# Mutations in a minibinder against large ribosomal subunit protein bL17c

The target is large ribosomal subunit protein bL17c: MRHGNGLRKLNRTSEHRQAMLRNMMNSLITHEAIKTTLPKAKELRRVVEPMITLAKQSTVANRRLAFARLRDQDSVKKLFDELGPRYKTRPGGYTRILKMGFRVGDNAPMAFVELVDRPEPVAAAAVEEKTAS

The starting minibinder is: EDLEGLSEEELLEKVREKKAVLERVIARHRAGEEIEDEEELDAFAENFTQALWIALRNPQYFSQELLEEAAEAFYAQ

Folding the sequences together gives this model.
């Protein structure tokens, strides 16, 4: 294969892809729902679910691992303080991908990625009552 | 993928299986090999998540060093 046409991979592959996935992980942790293309949604699910599993045990080593990937203190704090405990008894499947039609222009398949069992926006903390029982 | 309630023998066999998977991917990463196949990446992600799940419940069978190396290899993909 000719090199000139194949070099796009150095400019758009590992480093760009890693930055994109990091940003999407931070967004999903922060907002608990994001809209992206379907292929990116599947990639996001692949990387964020082990992260949530890691957060179930709040150790210095695990927080350091998470920060090395997320590079955002607020995201790491929420991941370990809120998401880890929220999904502690669930063995996996913390995200749901919903197909959302096609984007105008390039007709890209779109998806909505959200965390399952999200708490209501109001201050009704049913989870706190469950843990207190 | 959720074999809860495993006997001790079944648990140890599962631990051995997950360690082998993690070690293979760590070795590929150290050799500079990347996983490009989407299905293989999905399979590795599933095995890594299951290994973390088992390690959470059975920390005596997984060293922190192994988990850290596996995470480095996984997120470098």
């Amino acid at each position: 294969m000719r090199h000139g046409n194949g070099l796009r991979k150095l400019n758009r592959t590992s480093e760009h892809r890693q930055a994109m996935l990091r940003n999407m992980m931070n967004s999903l942790i922060t907002h608990e729902a994001i809209k992206t293309t379907l292929p990116k949604a599947k990639e996001l699910r692949r990387v964020v679910e082990p992260m949530i599993t890691l957060a179930k045990q709040s150790t210095v080593a695990n927080r350091r691992l998470a920060f090395a990937r997320l590079r955002d203190q607020d995201s790491v704090k929420k991941l370990f303080d809120e998401l880890g405990p929220r999904y502690k008894t669930r063995p996996g499947g913390y995200t749901r991908i919903l197909k959302m039609g096609f984007r105008v222009g390039d007709n890209a398949p779109m998806a909505f990625v959200e965390l399952v069992d999200r708490p209501e926006p109001v201050a009704a903390a049913a989870v706190e009552e469950k843990t207190a029982s | 993928e959720d074999l809860e309630g495993l006997s001790e023998e079944e648990l140890l066999e599962k631990v051995r299986e997950k360690k082998a998977v993690l070690e293979r991917v760590i070795a590929r990463h150290r050799a500079g090999e990347e996983i490009e196949d989407e299905e293989e990446l999905d399979a590795f992600a599933e095995n890594f998540t299951q290994a973390l799940w088992i390690a959470l419940r059975n920390p005596q069978y997984f060293s922190q060093e192994l988990l850290e190396e596996a995470a480095e290899a996984f997120y470098a993909q």

All structures and effects reported here are computational predictions, not measurements.

## The helices facing target R46 and P50

The first variant carries L41→R/L52→G/L67→Y/F74→Y. In the starting binder, L41 rests against target R46, L52 covers target P50, T53 and L54, and F74 meets target R46, V47 and P50, while L67 has no lasting contact. With these mutations, the binder is predicted to bind better, and it becomes the working design.

Binder R41 forms a salt bridge with target E43, although it lies near the positive R17 and R46. Binder Y67 reaches target L54 and L65, and Y74 hydrogen-bonds to the backbone of target R46 while remaining against P50. These gains may outweigh the packing lost with glycine, but no one mutation can be credited.

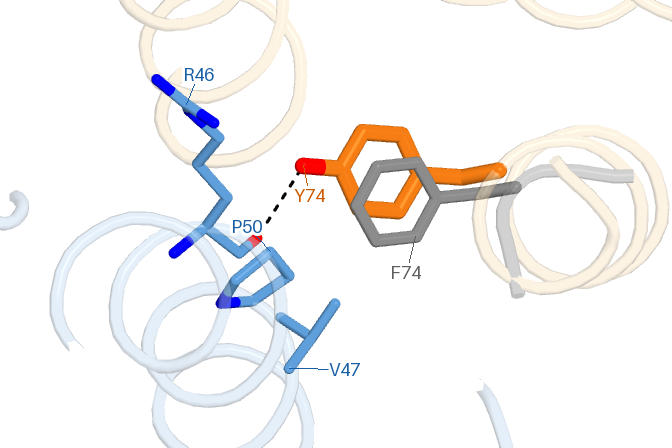
Binder F74→Y beside target R46, V47 and P50, with the old side chain gray, the new one orange and target residues blue. Dashes in these pictures mark polar contacts in a single prediction; the discussion ignores those that don't recur across predictions.

In H29→K/R41→D/A45→Y/T49→N, binder R41 and A45 originally touch target R46, T49 touches target P50, and H29 has no regular partner. In the computational screen, this combination is predicted to weaken binding greatly. No reliable binding arrangement emerges. A tyrosine in place of the small alanine could crowd target R46, but the cause remains open.

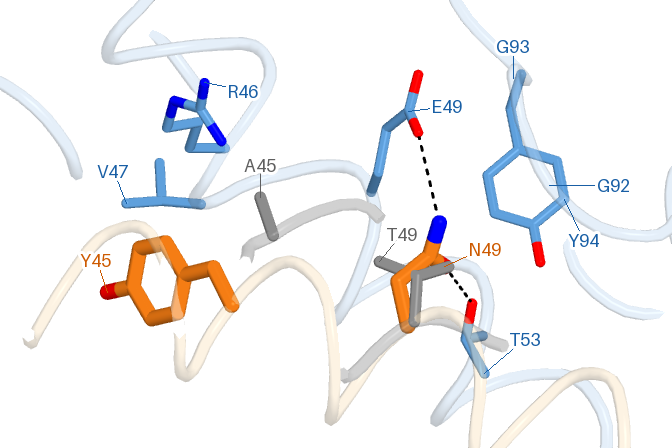
Binder T49→N/A45→Y with nearby target residues, including R46, E49, T53 and Y94.

R41→Y/D42→Q/Q50→V replaces the binder residues that pair with target E43 and R46, along with Q50, which makes no steady contact. Against the working design, predicted binding is much weaker. The binder's placement is uncertain, but neutral glutamine cannot reproduce the salt bridge from D42 to target R46, which may contribute.

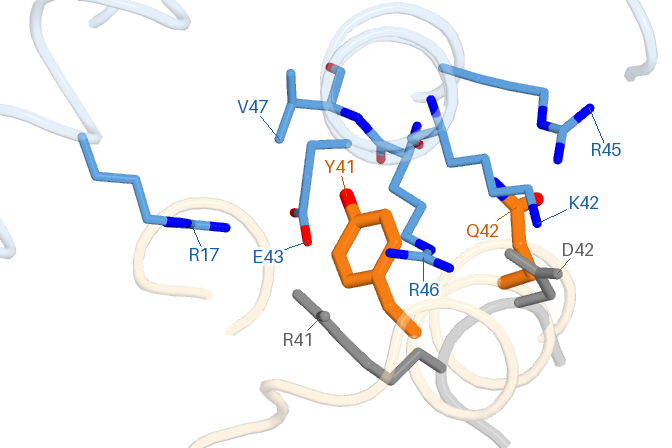
Binder R41→Y/D42→Q, overlaid on the earlier pose, near target R17, E43 and R46.

## The surface around target V47 and M51

The next variant is L12→R/E38→D/L56→F/Y75→E. Binder E38 pairs with target R46, L56 lies on target T53 and L54, and L12 has no stable contact. Binder Y75 sits against target V47, M51 and R69, hydrogen-bonding to the backbone of the first two. On this prediction, the mutations would make binding far weaker. The complex is poorly defined; one plausible cost is the exchange of an aromatic ring for a charge on a largely nonpolar patch.

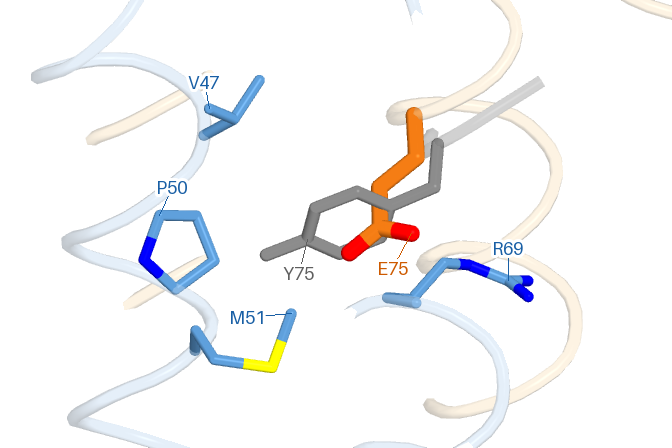
Binder Y75→E, overlaid on the earlier pose, beside target V47, P50, M51 and R69.

H29→I/W53→I/R57→Y/Y75→G alters the same tyrosine together with binder W53, which lies against target T53, K56 and P91. Binder R57 only grazes target Q57, and H29 has no consistent contact. Carrying this set, the binder is expected to bind much worse than the working design. It finds no dependable position, perhaps because two broad aromatic surfaces disappear at once.

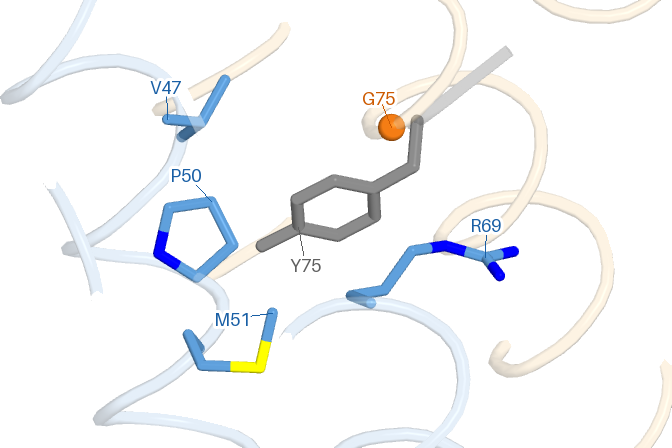
Binder Y75→G, superimposed on the earlier pose, with target V47, P50, M51 and R69.

T49→I/R57→E/Y75→G changes binder T49, next to target P50, as well as the lightly engaged R57 and the ring over target V47 and M51. The screen predicts a large loss of binding. Again no clear arrangement emerges, although binder W53 is retained. The recurrence suggests that position 75 needs its ring, though neither glycine variant isolates that change.

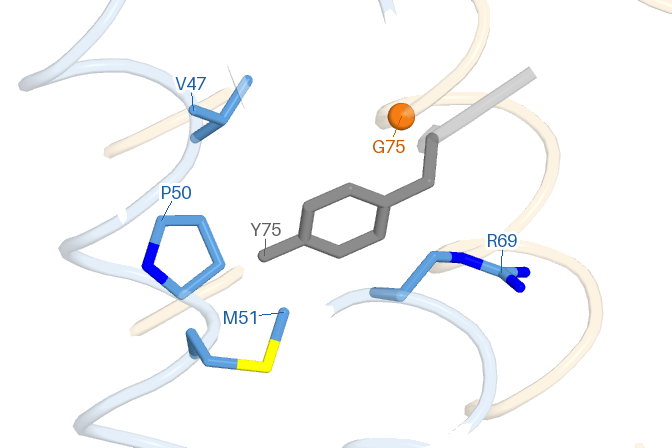
Binder Y75→G in this variant, placed on the earlier pose near target V47, P50, M51 and R69.

## Contacts near target E43, L65 and R69

In E1→I/G32→E/R41→Q/A71→Q, only binder R41, the partner of target E43, starts with substantial contacts. Binder E1 brushes target P91, A71 brushes target R69, and G32 has no steady partner. Relative to the working design, modelled binding is far weaker. Without a trustworthy complex, the contacts cannot explain why.

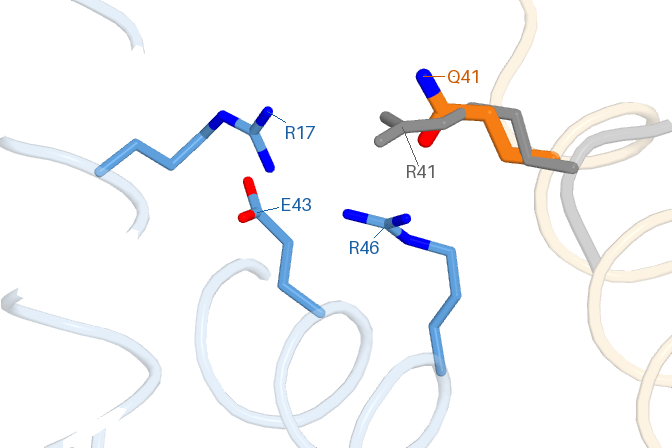
Binder R41→Q among target R17, E43 and R46.

A71→V alone enlarges the binder alanine that scarcely reaches target R69. On this prediction, binding would be much stronger, and the variant becomes the working design. Binder V71 now packs against target L65, as does its neighbour E72. Meanwhile, binder Y67 leaves that leucine and Q77 loses a backbone hydrogen bond to target R17. Valine's extra methyl groups probably fill a gap beside target L65, burying nonpolar surface without introducing a polar group that needs a partner.

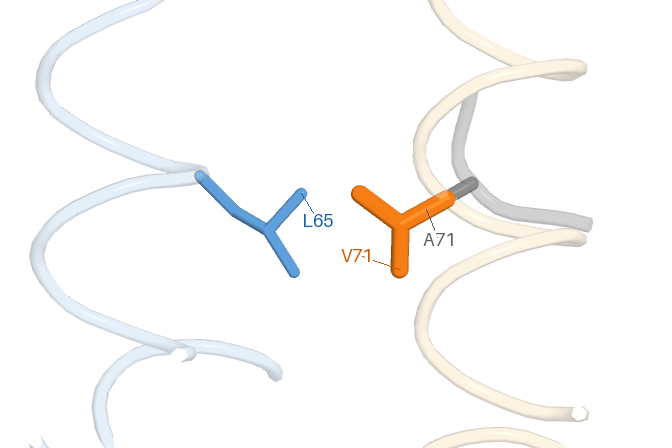
Binder A71→V next to target L65.

## The rings and helix around target P50

R41→K/Y74→L/Y75→W changes the arginine paired with target E43 and both binder tyrosines that bond to the target backbone around P50. With these mutations, the binder is predicted to bind far worse than the working design. Its placement is unresolved. Leucine cannot make the hydrogen bond of Y74, and tryptophan may be too bulky at position 75.

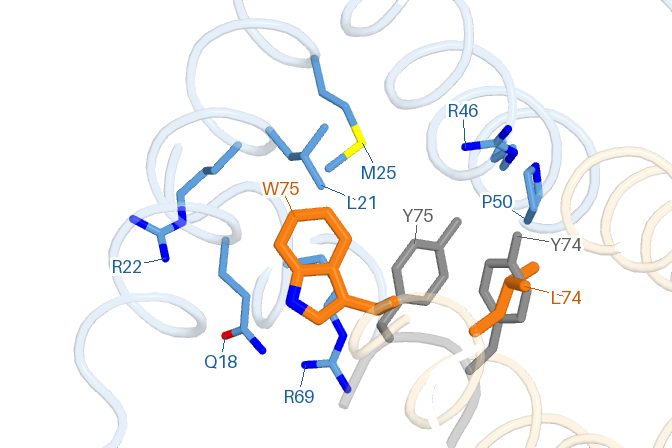
Binder Y75→W/Y74→L with target residues including Q18, M25, R46, P50 and R69.

Q50→L/Y67→Q/Y74→Q replaces binder Q50, marginally in contact with target P91, Y67, on target L54, and Y74, on target P50. In the computational screen, binding weakens sharply. No convincing complex forms, possibly because flexible, polar glutamines substitute poorly for rings on nonpolar surfaces.

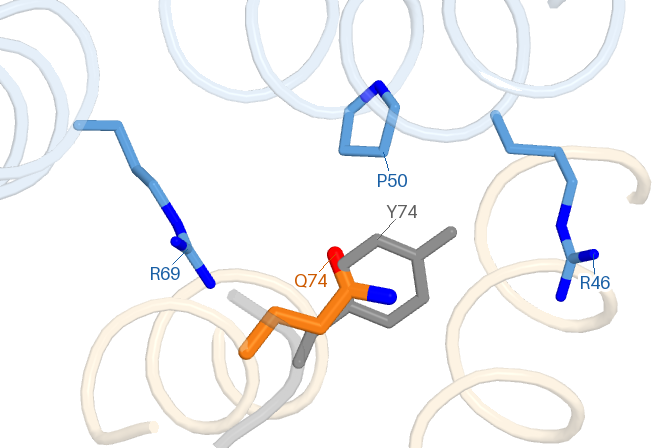
Binder Y74→Q near target R46, P50 and R69.

The following variant is E46→Y/T49→D/Y67→L/Y75→F. Binder E46 has no persistent contact, T49 skims the region around target E49 and T53, Y67 meets target L54, and Y75 covers target V47, M51 and R69. Compared with the working design, predicted binding is much weaker.

Binder F75 keeps the ring's packing and adds target P50, but lacks the hydroxyl's hydrogen bonds. Neither Y46 nor L67 engages the target, and binder Q64 loses its bond to target N62. Binder D49 touches target P50 and hydrogen-bonds to T53, yet sits close to the negative E49. That repulsion and the lost packing at position 67 are plausible causes.

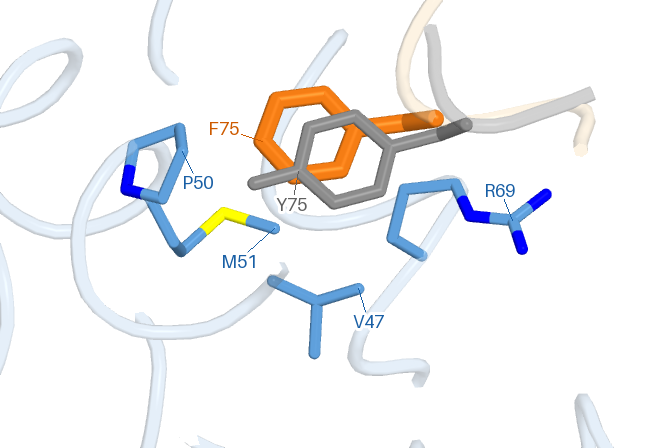
Binder Y75→F against target V47, P50, M51 and R69.

Q50→V/G52→Q/A76→Q/Q77→N involves only glancing contacts: binder Q50 with target P91, G52 with target T53, and the last two residues with the area around target Q18. On this prediction, the mutations would weaken binding greatly. Binder Q52 lies on target P50 and T53 and bonds to the proline's backbone, while the backbone of N77 bonds to target R17. Binder V50 and Q76 make little contact. Elsewhere, binder E38 approaches the like-charged target E43, and Q64 releases target N62. These shifts, or the cost of burying a polar amide at position 52, may outweigh the new bonds.

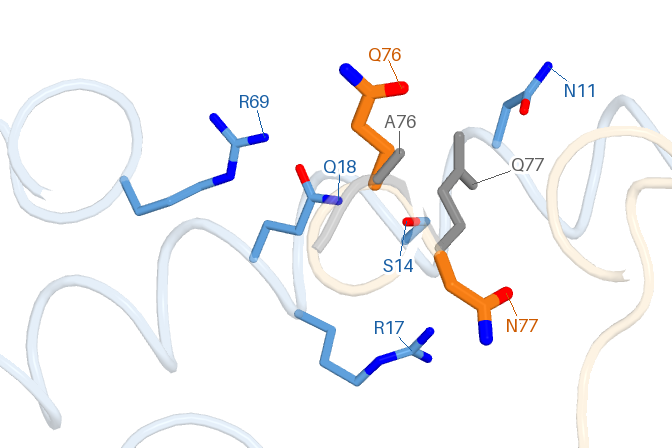
Binder Q77→N/A76→Q near target S14, R17, Q18 and R69.

## The charged cluster at target R46 and the L65 flank

R41→D reverses the charge of the binder residue that pairs with target E43 and lies near R17 and R46. Carrying this mutation alone, the binder is computed to bind far worse than the working design. D41 does form a salt bridge with target R46, so a new charge pair is no guarantee of improvement. Another carboxylate may be unwelcome near target E43 and binder E38 and D42, and aspartate is also a poor helix former.

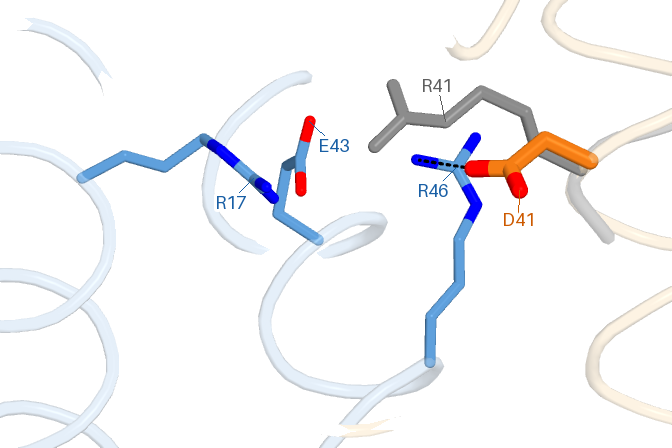
Binder R41→D beside target R17, E43 and R46.

In Q50→L/Y67→T/E72→Y, the original binder Q50 just reaches target P91, while Y67 and E72 rest on target L54 and L65, respectively. The screen predicts much weaker binding. No reliable geometry is available, but every variant that replaces Y67 fares badly, suggesting that its ring is useful without isolating its effect.

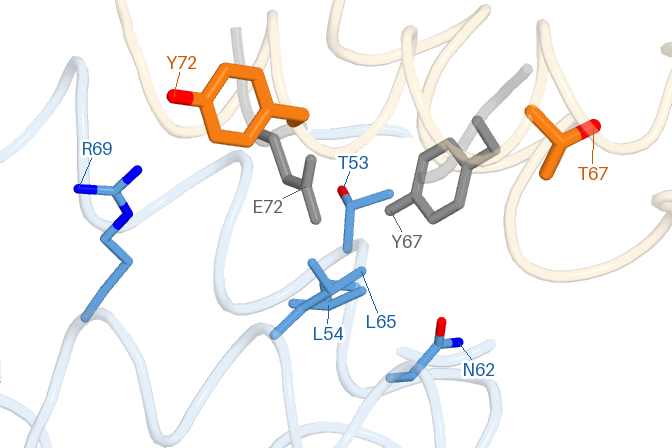
Binder Y67→T/E72→Y, overlaid on the earlier pose, near target L54, N62, L65 and R69.

R41→L returns the starting leucine to the binder position that bridges to target E43 and leans on R46. Against the working design, predicted binding is about equivalent, and R41 is retained. Leucine still lies against target R46, and binder T49, W53 and V71 gain contacts with target E49, R90 and L54, respectively. The salt bridge thus appears dispensable, perhaps because nearby positive charges offset its benefit. Both leucine and arginine offer more nonpolar surface than aspartate and suit a helix better.

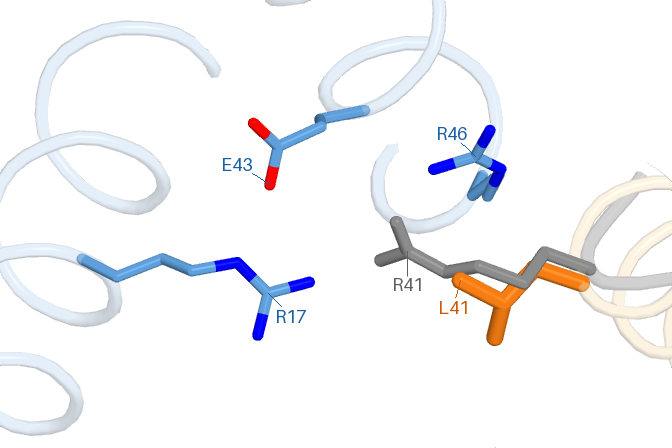
Binder R41→L beside target R17, E43 and R46.

## The stretch from target V47 to Q57

W53→R/L56→Q/Y74→A/Y75→F spans both contacting helices. Binder W53 lies on target K56 and P91 and bonds to the K88 backbone, L56 meets target T53 and Q57, and the tyrosines sit around target P50. On this prediction, binding would be far weaker. The binder has no well-defined position, plausibly because so much nonpolar contact is removed at positions 53, 56 and 74.

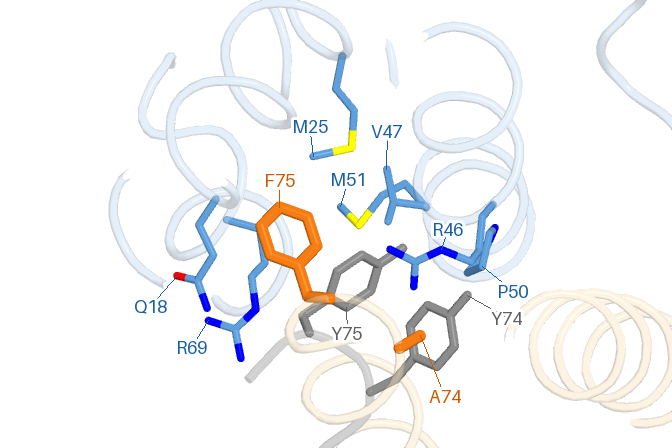
Binder Y75→F/Y74→A with target residues including R46, V47, P50, M51 and R69.

In K14→R/G52→L/Y75→F, binder K14 starts without a steady partner, G52 hardly reaches target T53, and Y75 both packs and hydrogen-bonds at target V47 and M51. Carrying these mutations, the binder is predicted to bind better, and it becomes the working design.

The restored L52 covers target P50, T53 and L54, and F75 lies against target V47, P50, M51 and R69; binder R14 remains unengaged. Binder Y67 leaves target L54 and replaces Q64 as the hydrogen-bond partner of target N62, while E68 trades contact with target L65 for a salt bridge to R64. Refilling the space at position 52 is a likely contributor, though it is not tested alone. The hydroxyl at position 75 appears unnecessary in this setting.

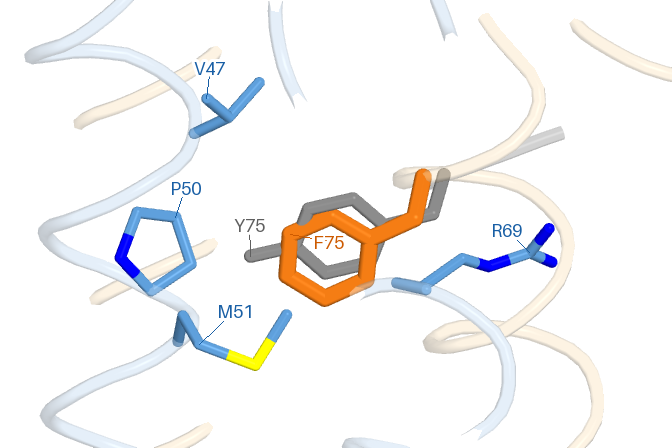
Binder Y75→F in this variant, beside target V47, P50, M51 and R69.

## The interface as a whole

The best design overall carries K14→R/L41→R/L67→Y/A71→V/F74→Y/Y75→F. Its interface is confidently modelled, and it is predicted to bind far better than the starting design.

Its sequence is: EDLEGLSEEELLERVREKKAVLERVIARHRAGEEIEDEEERDAFAENFTQALWIALRNPQYFSQELYEEAVEAYFAQ

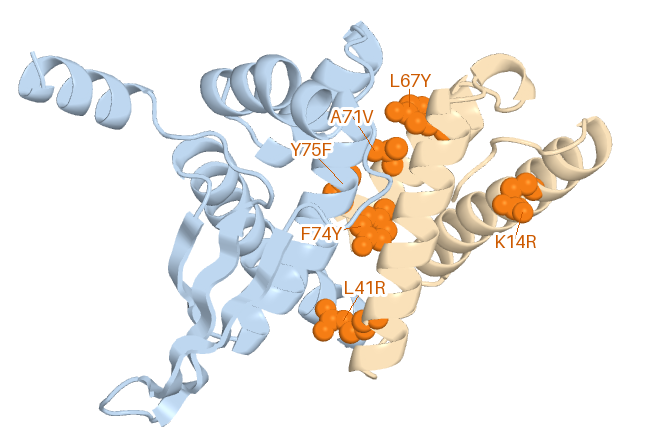
The final complex, with the target pale blue, the binder pale orange and side chains that differ from the start as orange spheres.

The predictions favor a nonpolar centre with charge pairs at its edges. The clearest gain comes from valine at binder position 71, against target L65. Evidence from combined mutations supports tyrosine at 74 and phenylalanine or tyrosine at 75, covering target V47, P50 and M51, and tyrosine at 67 near target N62. The best design also places leucines at 52 and 56 over target T53 and L54, and tryptophan at 53 against target K56 and P91. At the edges, acidic binder residues 38 and 42 pair with target R46, and 68 with target R64, while position 41 accepts arginine or leucine.

The predictions disfavor aspartate at binder position 41. Less certainly, because the mutations come in groups, they argue against an acid at 49 facing target E49, glutamine at 52 or 71, tryptophan at 75, and removal of the rings at 53, 67, 74 or 75.